Variants of a minibinder against a sigma-70 factor

The target is the DNA-directed RNA polymerase sigma-70 factor from Rhodobacterales.

Target sequence: MQSELVSLLPRLRRFAVSLTRNGPDADDLVQEACIKAMANAQDWDRSQTLDRWVFRILRNHWISELRKRQVRLGQGHVDVHETEELITTTTAEHDLAARQVMGRLAGLPPAFSSALLLVAVEGYSYKEAAEILGIPQGTVMSRISRARALLADQLSLVGGV

Starting binder sequence: SNKELKKLKKKVFKAIKKGELKNAKISKSLYKEAMKIFKKEDSPDAIALLIPIYTLMFPEALQ

The two are predicted to dock like this:
């Protein structure tokens, strides 16, 4: 299990950033998800892949953290999105169009960008993404539909070059 | 590799310009190519191709 978790780390962090939009919070989530997975390995239903199970642990921990933060910060506090990018580009030589795509994805609310990440990048089905996110499949479908609508006009303009 | 990604990037943006991502055969082929490179290399540039392909292709054709 430990070596399998290490191979998942880039994927886990990408998902954690999509939820938290905060580098330190994402790192804490990844660490906690790995600790919980190793501590509760006997609870893993082997009919599902390890990645789906660990992604759900990570997301469940984040929901618990949000509930704790709402209690501390008072009802109605809205966390403004941090500027942490979902995928860090490490070179200035990346295509301007690619940077524009990633910037627009990062501008989506976490509920939309996290759903889109699971389906478009991780390749999960709507059902699998719903199981990871702990929401109805119809909610995943509507989040994906809304995310694609928000991006489509802007991507058409970028692709016009 | 970077050469595979650069080649695919040209194909994808050319297809976007021509409106060809509405064609399910073309868009599925490009998406699978980008996914194959991403699974092999986990490259940010591959992710930057996956998102526009997925966003502009027919949503129902992805399942």

All structures and effects on binding described here are computed rather than measured.

Q: How does Y31F with I51Y change the starting binder's affinity for the target?

A: It is predicted to lower it sharply. Binder Tyr31, in helix 2, loses the hydroxyl that bonds to the backbone of target Ala120. Binder Ile51, in helix 3 against target Val101, Leu105, Leu116 and Val121, becomes larger and more polar. Either could hurt, but the variant cannot be placed reliably. The start remains the working design.

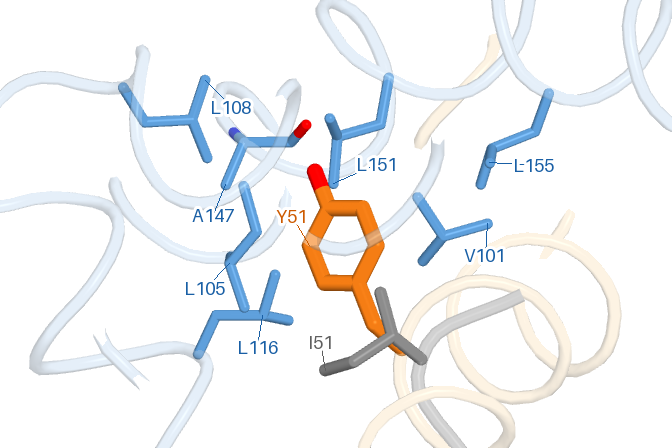
I51Y laid onto the starting pose near target Val101, Leu105 and Leu116, with the old side chain gray, the new orange and the target blue. These views use one predicted model apiece and draw its polar contacts as dashes; the discussion ignores those that don't recur across predictions.

Q: Does binding get worse or better with F38K and I47V?

A: Much better, by prediction, and both carry forward. In binder helix 2, Lys38 keeps phenylalanine's contact with target Val121 and adds a salt bridge to Glu122, which may outweigh repulsion from target Arg11 and Arg14. In helix 3, the smaller Val47 retains target Arg14, Met102 and Val121 but loses Ile87. The substitutions share the credit.

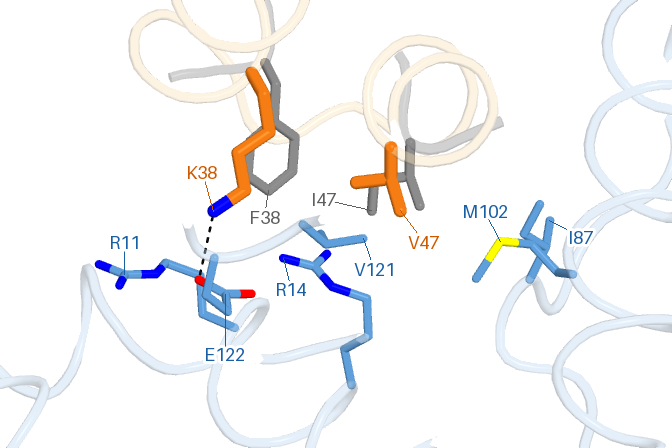
F38K and I47V with target Arg11, Arg14, Met102, Val121 and Glu122.

Q: Is Y54E with L56Q harmful or helpful?

A: Very harmful, the prediction suggests. Binder Tyr54, in helix 3, lies against target Leu116, Val119, Ala120, Ile144 and Arg148 and hydrogen-bonds to Tyr126. Glutamate keeps only Ala120, and its charge probably suits this largely nonpolar patch poorly. Binder residue 56 also shifts from target Ala152 to Leu155 and may contribute.

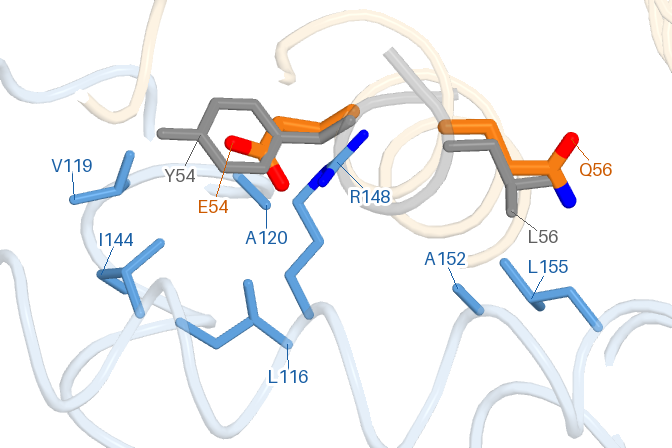
Y54E and L56Q with target Ala120, Arg148, Ala152 and Leu155.

Q: Is it correct to say that F58P outperforms the working design?

A: Yes, it is predicted to bind better, and it is kept. The binder's loop residue Phe58 has no lasting target contact, and proline only grazes target Arg148. Contacts do not explain the gain, though proline may stiffen the loop.

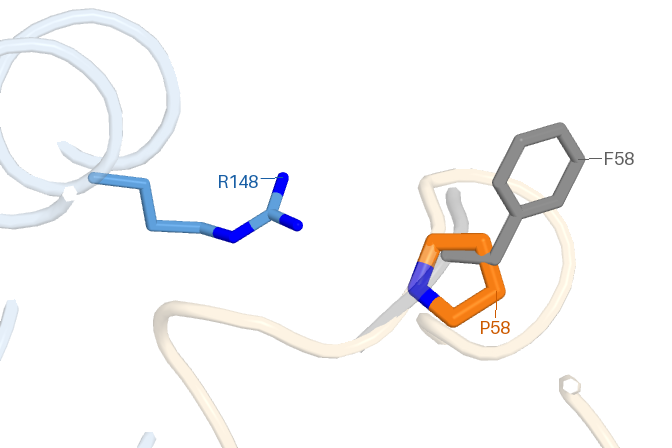
F58P beside target Arg148.

Q: How does Y54W change affinity?

A: It lowers predicted affinity. Tryptophan covers the same patch as tyrosine, touching target Tyr126 without hydrogen-bonding to it. The larger ring may fit less comfortably despite the similar contacts.

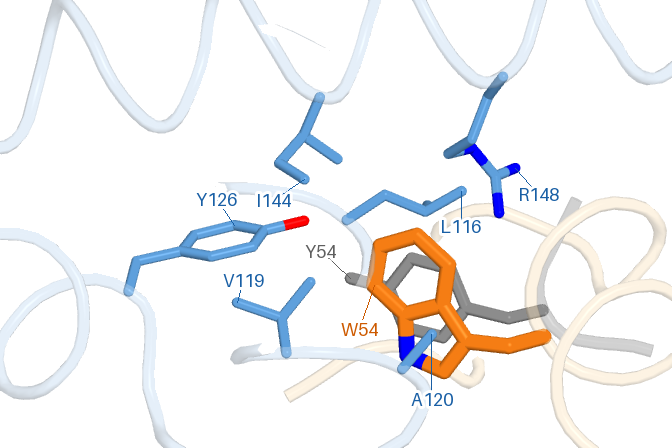
Y54W among target Leu116, Tyr126, Ile144 and Arg148.

Q: Does binding get worse or better with V47W and I51L?

A: Worse, as modelled. Binder Trp47 meets the same target residues as valine, with much more bulk. Binder Leu51 keeps target Val101 but trades Val121 for Leu105, Leu116 and Leu151. Crowding at 47 or altered branching at 51 could be responsible.

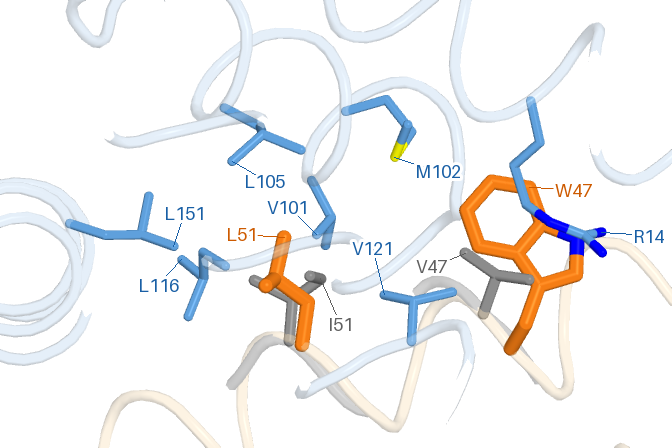
V47W and I51L with target Arg14, Val101, Leu105 and Val121.

Q: Is D45M with P52Q harmful or helpful?

A: Helpful, by prediction, and both helix 3 substitutions join the working design. Binder Met45 rests against target Asp95, where aspartate faced a like charge. Binder Gln52 hydrogen-bonds to the backbone of target Leu155 and Val158, whereas proline hardly reached the target. Less repulsion, new bonds and a more regular helix are all plausible contributors.

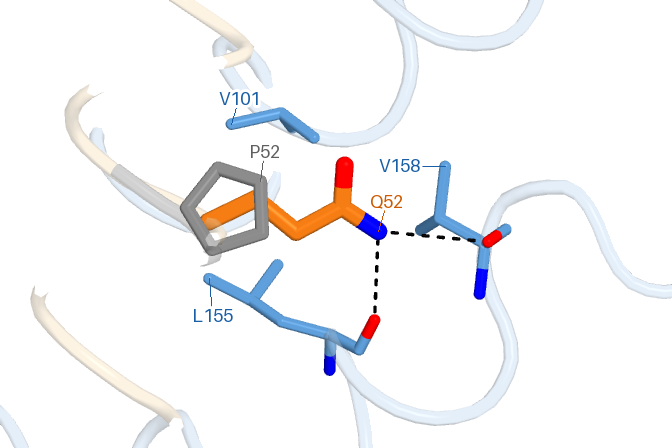
P52Q with target Val101, Leu155 and Val158.

Q: Does the variant with M45Y and I51M outperform the working design?

A: No, it is expected to bind less well. Binder Tyr45 still touches target Asp95, while binder Met51 leaves target Val101 and Met102 for Leu105 and Leu116. Binder Phe13 also loses target Ala97. Flexible methionine may seat the helix less firmly, though its effect is not isolated.

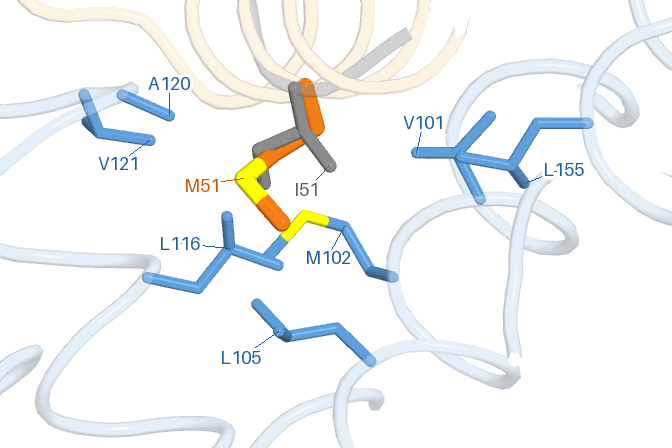
I51M among target Val101, Met102, Leu105, Leu116 and Val121.

Q: How does K38R change affinity?

A: Predicted affinity stays about the same, so lysine remains. Arginine keeps the salt bridge to target Glu122 and the nearby like charges, and bonds to the backbone of target Val121. Either positive side chain seems to serve.

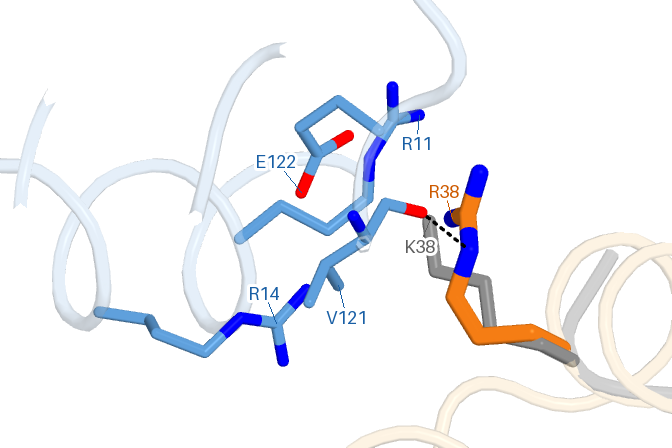
K38R with target Arg11, Arg14, Val121 and Glu122.

Q: Does binding get worse or better with Y31T and Y54D?

A: Far worse, as computed. Binder Thr31 loses tyrosine's bonds to the backbone of target Val119 and Ala120. Binder Asp54 forms a salt bridge with target Arg148 but sheds most of its packing. That bridge apparently cannot offset shorter reach at 31, a charge beside nonpolar residues, or both.

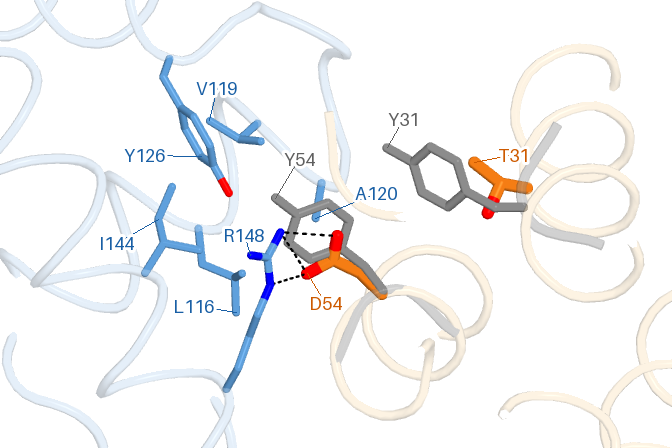
Y31T and Y54D with target Val119, Ala120 and Arg148.

Q: Is Y54V harmful or helpful?

A: Neither, according to the prediction, and tyrosine stays. Valine keeps only the contact with target Ala120 and the backbone bond to Arg148, while binder residues 44, 45 and 52 gain packing elsewhere. The ring and its bond to target Tyr126 thus look dispensable, so lost packing alone probably does not explain the acidic variants.

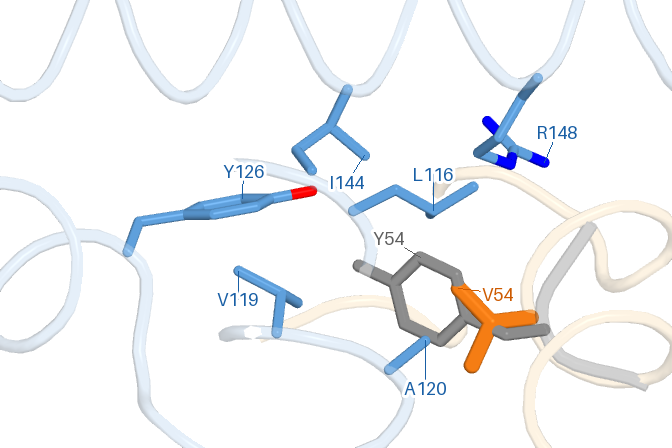
Y54V with target Ala120, Tyr126 and Arg148.

Q: Is it correct to say that Q52M with T55V outperforms the working design?

A: No, predicted binding is on par, and neither is kept. Binder Met52 exchanges glutamine's hydrogen bonds for nonpolar contact with target Val101 and Val158, perhaps an even trade. Binder Val55, also in helix 3, resembles threonine in shape and keeps target Arg148, Leu151, Ala152 and Leu155.

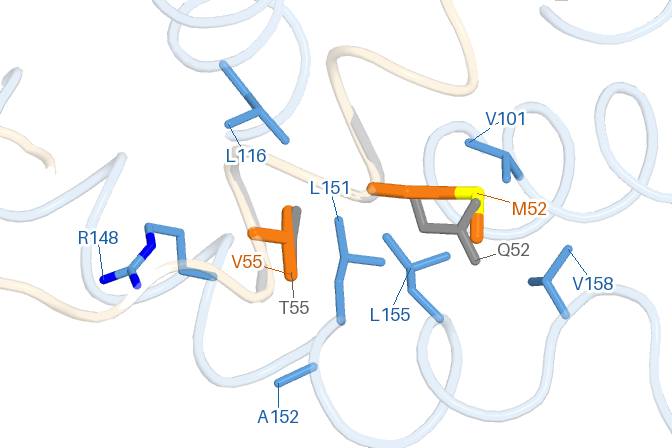
Q52M and T55V with target Val101, Arg148, Leu155 and Val158.

Q: How does Q52Y change affinity?

A: Computed affinity hardly moves, so glutamine stays. Tyrosine gives up the earlier hydrogen bonds, makes one to the backbone of target Ala97 and leans on Val101 and Leu155. This position appears to have several equivalent ways of engaging the target.

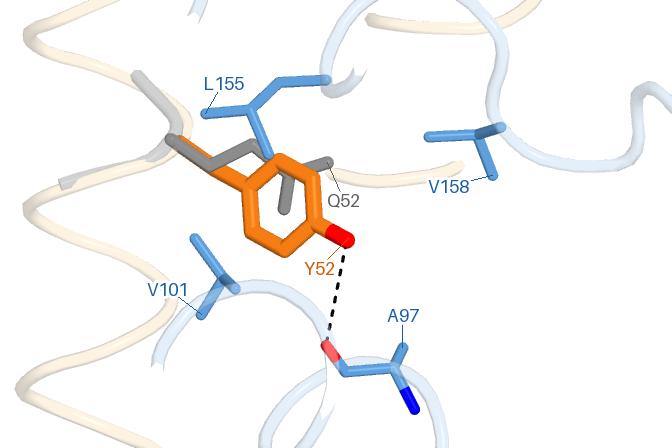
Q52Y with target Ala97, Val101, Leu155 and Val158.

Q: Does binding get worse or better with A48E and I51M?

A: Worse, by prediction. In binder helix 3, Ala48 sits against target Ala98 and Val101, whereas glutamate forms a salt bridge with target Arg104. Binder Met51 again leaves target Val101 and Met102, and binder Lys9 loses its bridge to target Asp95. The new charge pair seemingly fails to cover these losses.

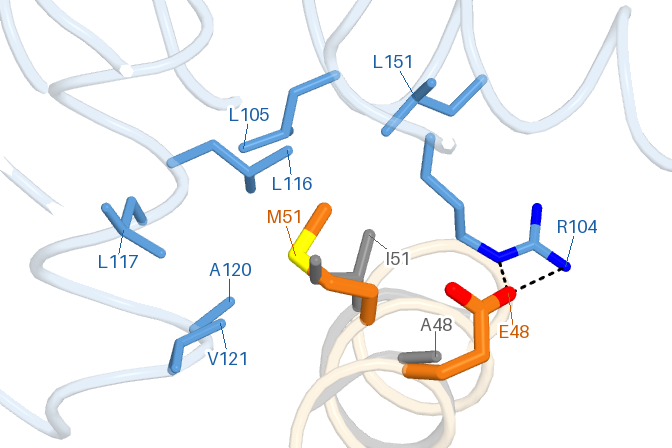
A48E and I51M with target Arg104, Leu105, Leu116 and Val121.

Q: Is I16T with L50F harmful or helpful?

A: Very harmful, as modelled. Binder Thr16, in helix 1, still meets target Ser156, and binder Phe50, in helix 3, still meets target Val121. However, binder Tyr31 loses part of its hold, and binder Lys38 loses its bridge to target Glu122. The bulkier Phe50 might displace helix 2, but Thr16 could also matter.

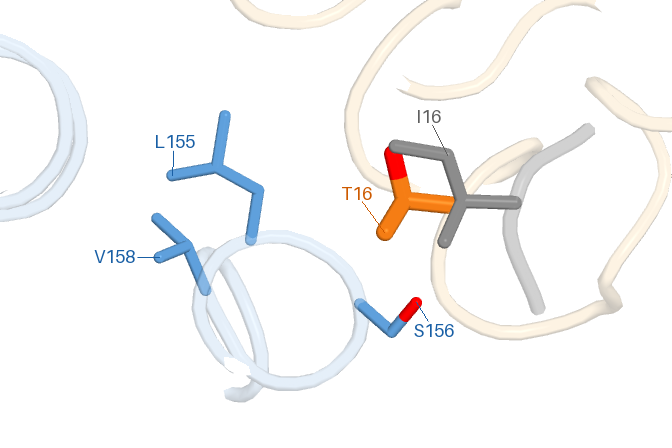
I16T near target Leu155, Ser156 and Val158.

Q: Does the variant with K9R and I51W outperform the working design?

A: No, its predicted binding is far weaker. In binder helix 1, Arg9 preserves the salt bridge to target Asp95. Binder Trp51 keeps isoleucine's partners and adds target Leu105, Leu116, Leu117 and Ala120, while binder Phe13 loses target Ala97. The extra contacts may reflect crowding.

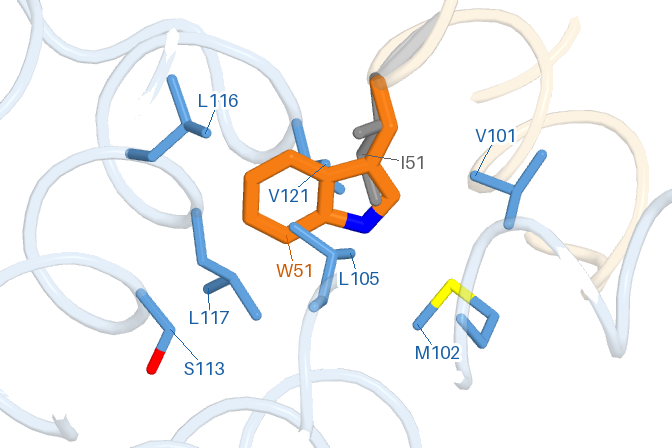
I51W among target Val101, Leu105, Leu116, Leu117 and Val121.

Q: How does K9L with I51M change affinity?

A: It is expected to lower it. Uncharged Leu9 forfeits the binder's salt bridge to target Asp95. Binder Met51 keeps target Val101 but swaps Met102 and Val121 for Leu105, Leu116 and Leu117. Every Met51 variant fares worse, which casts suspicion on methionine without isolating it.

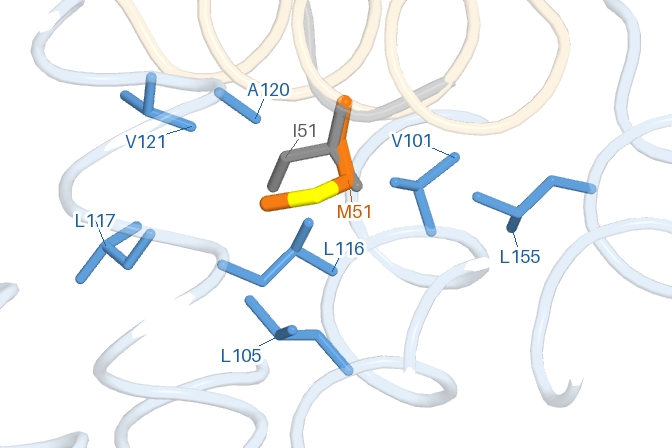
I51M with target Val101, Leu105, Leu116 and Leu117.

Q: Does binding get worse or better with M35F?

A: Neither, by prediction, so methionine stays. In binder helix 2, Met35 only brushes target Ala120 through Gly123. Phenylalanine settles against target Glu122 and Gly123, apparently to little benefit.

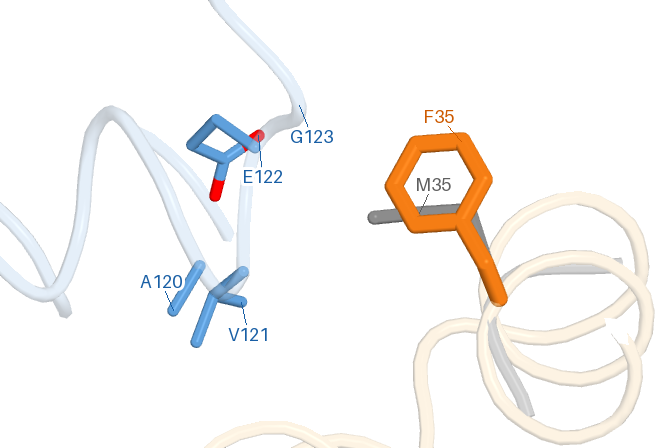
M35F with target Ala120, Val121, Glu122 and Gly123.

The best design carries F38K, D45M, I47V, P52Q and F58P, and is predicted to bind far better than the start.

Final binder sequence: SNKELKKLKKKVFKAIKKGELKNAKISKSLYKEAMKIKKKEDSPMAVALLIQIYTLMPPEALQ

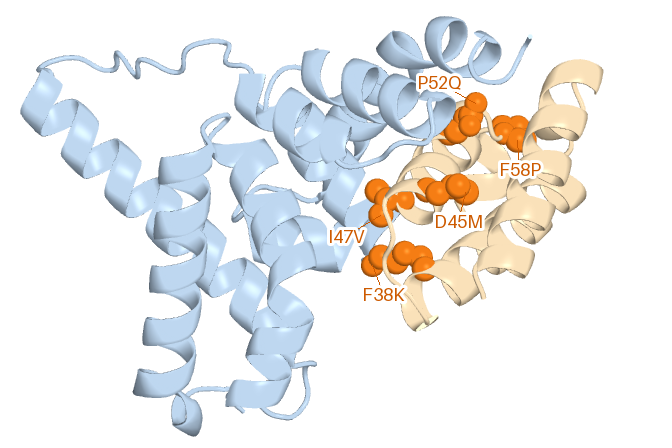
The final complex, with the target pale blue, the binder pale orange and side chains that differ from the start as orange spheres.

The predictions favor an interface carried by binder helix 3, with compact nonpolar Val47, Ala48, Leu50 and Ile51 against the target surface around Val101, Met102 and Val121. Every replacement of Ile51 fares worse, although always alongside another substitution. Binder position 54 accepts tyrosine or valine, 55 threonine or valine, and 52 glutamine, methionine or tyrosine.

Around this core, the favored binders have Tyr31 reaching the target backbone, a positive residue at 38 facing target Glu122, Lys9 and an uncharged residue 45 beside target Asp95, and proline at 58. The predictions argue against acidic residues or tryptophan at 54 and, less directly, large aromatic rings at 47, 50 and 51, even where they add contacts.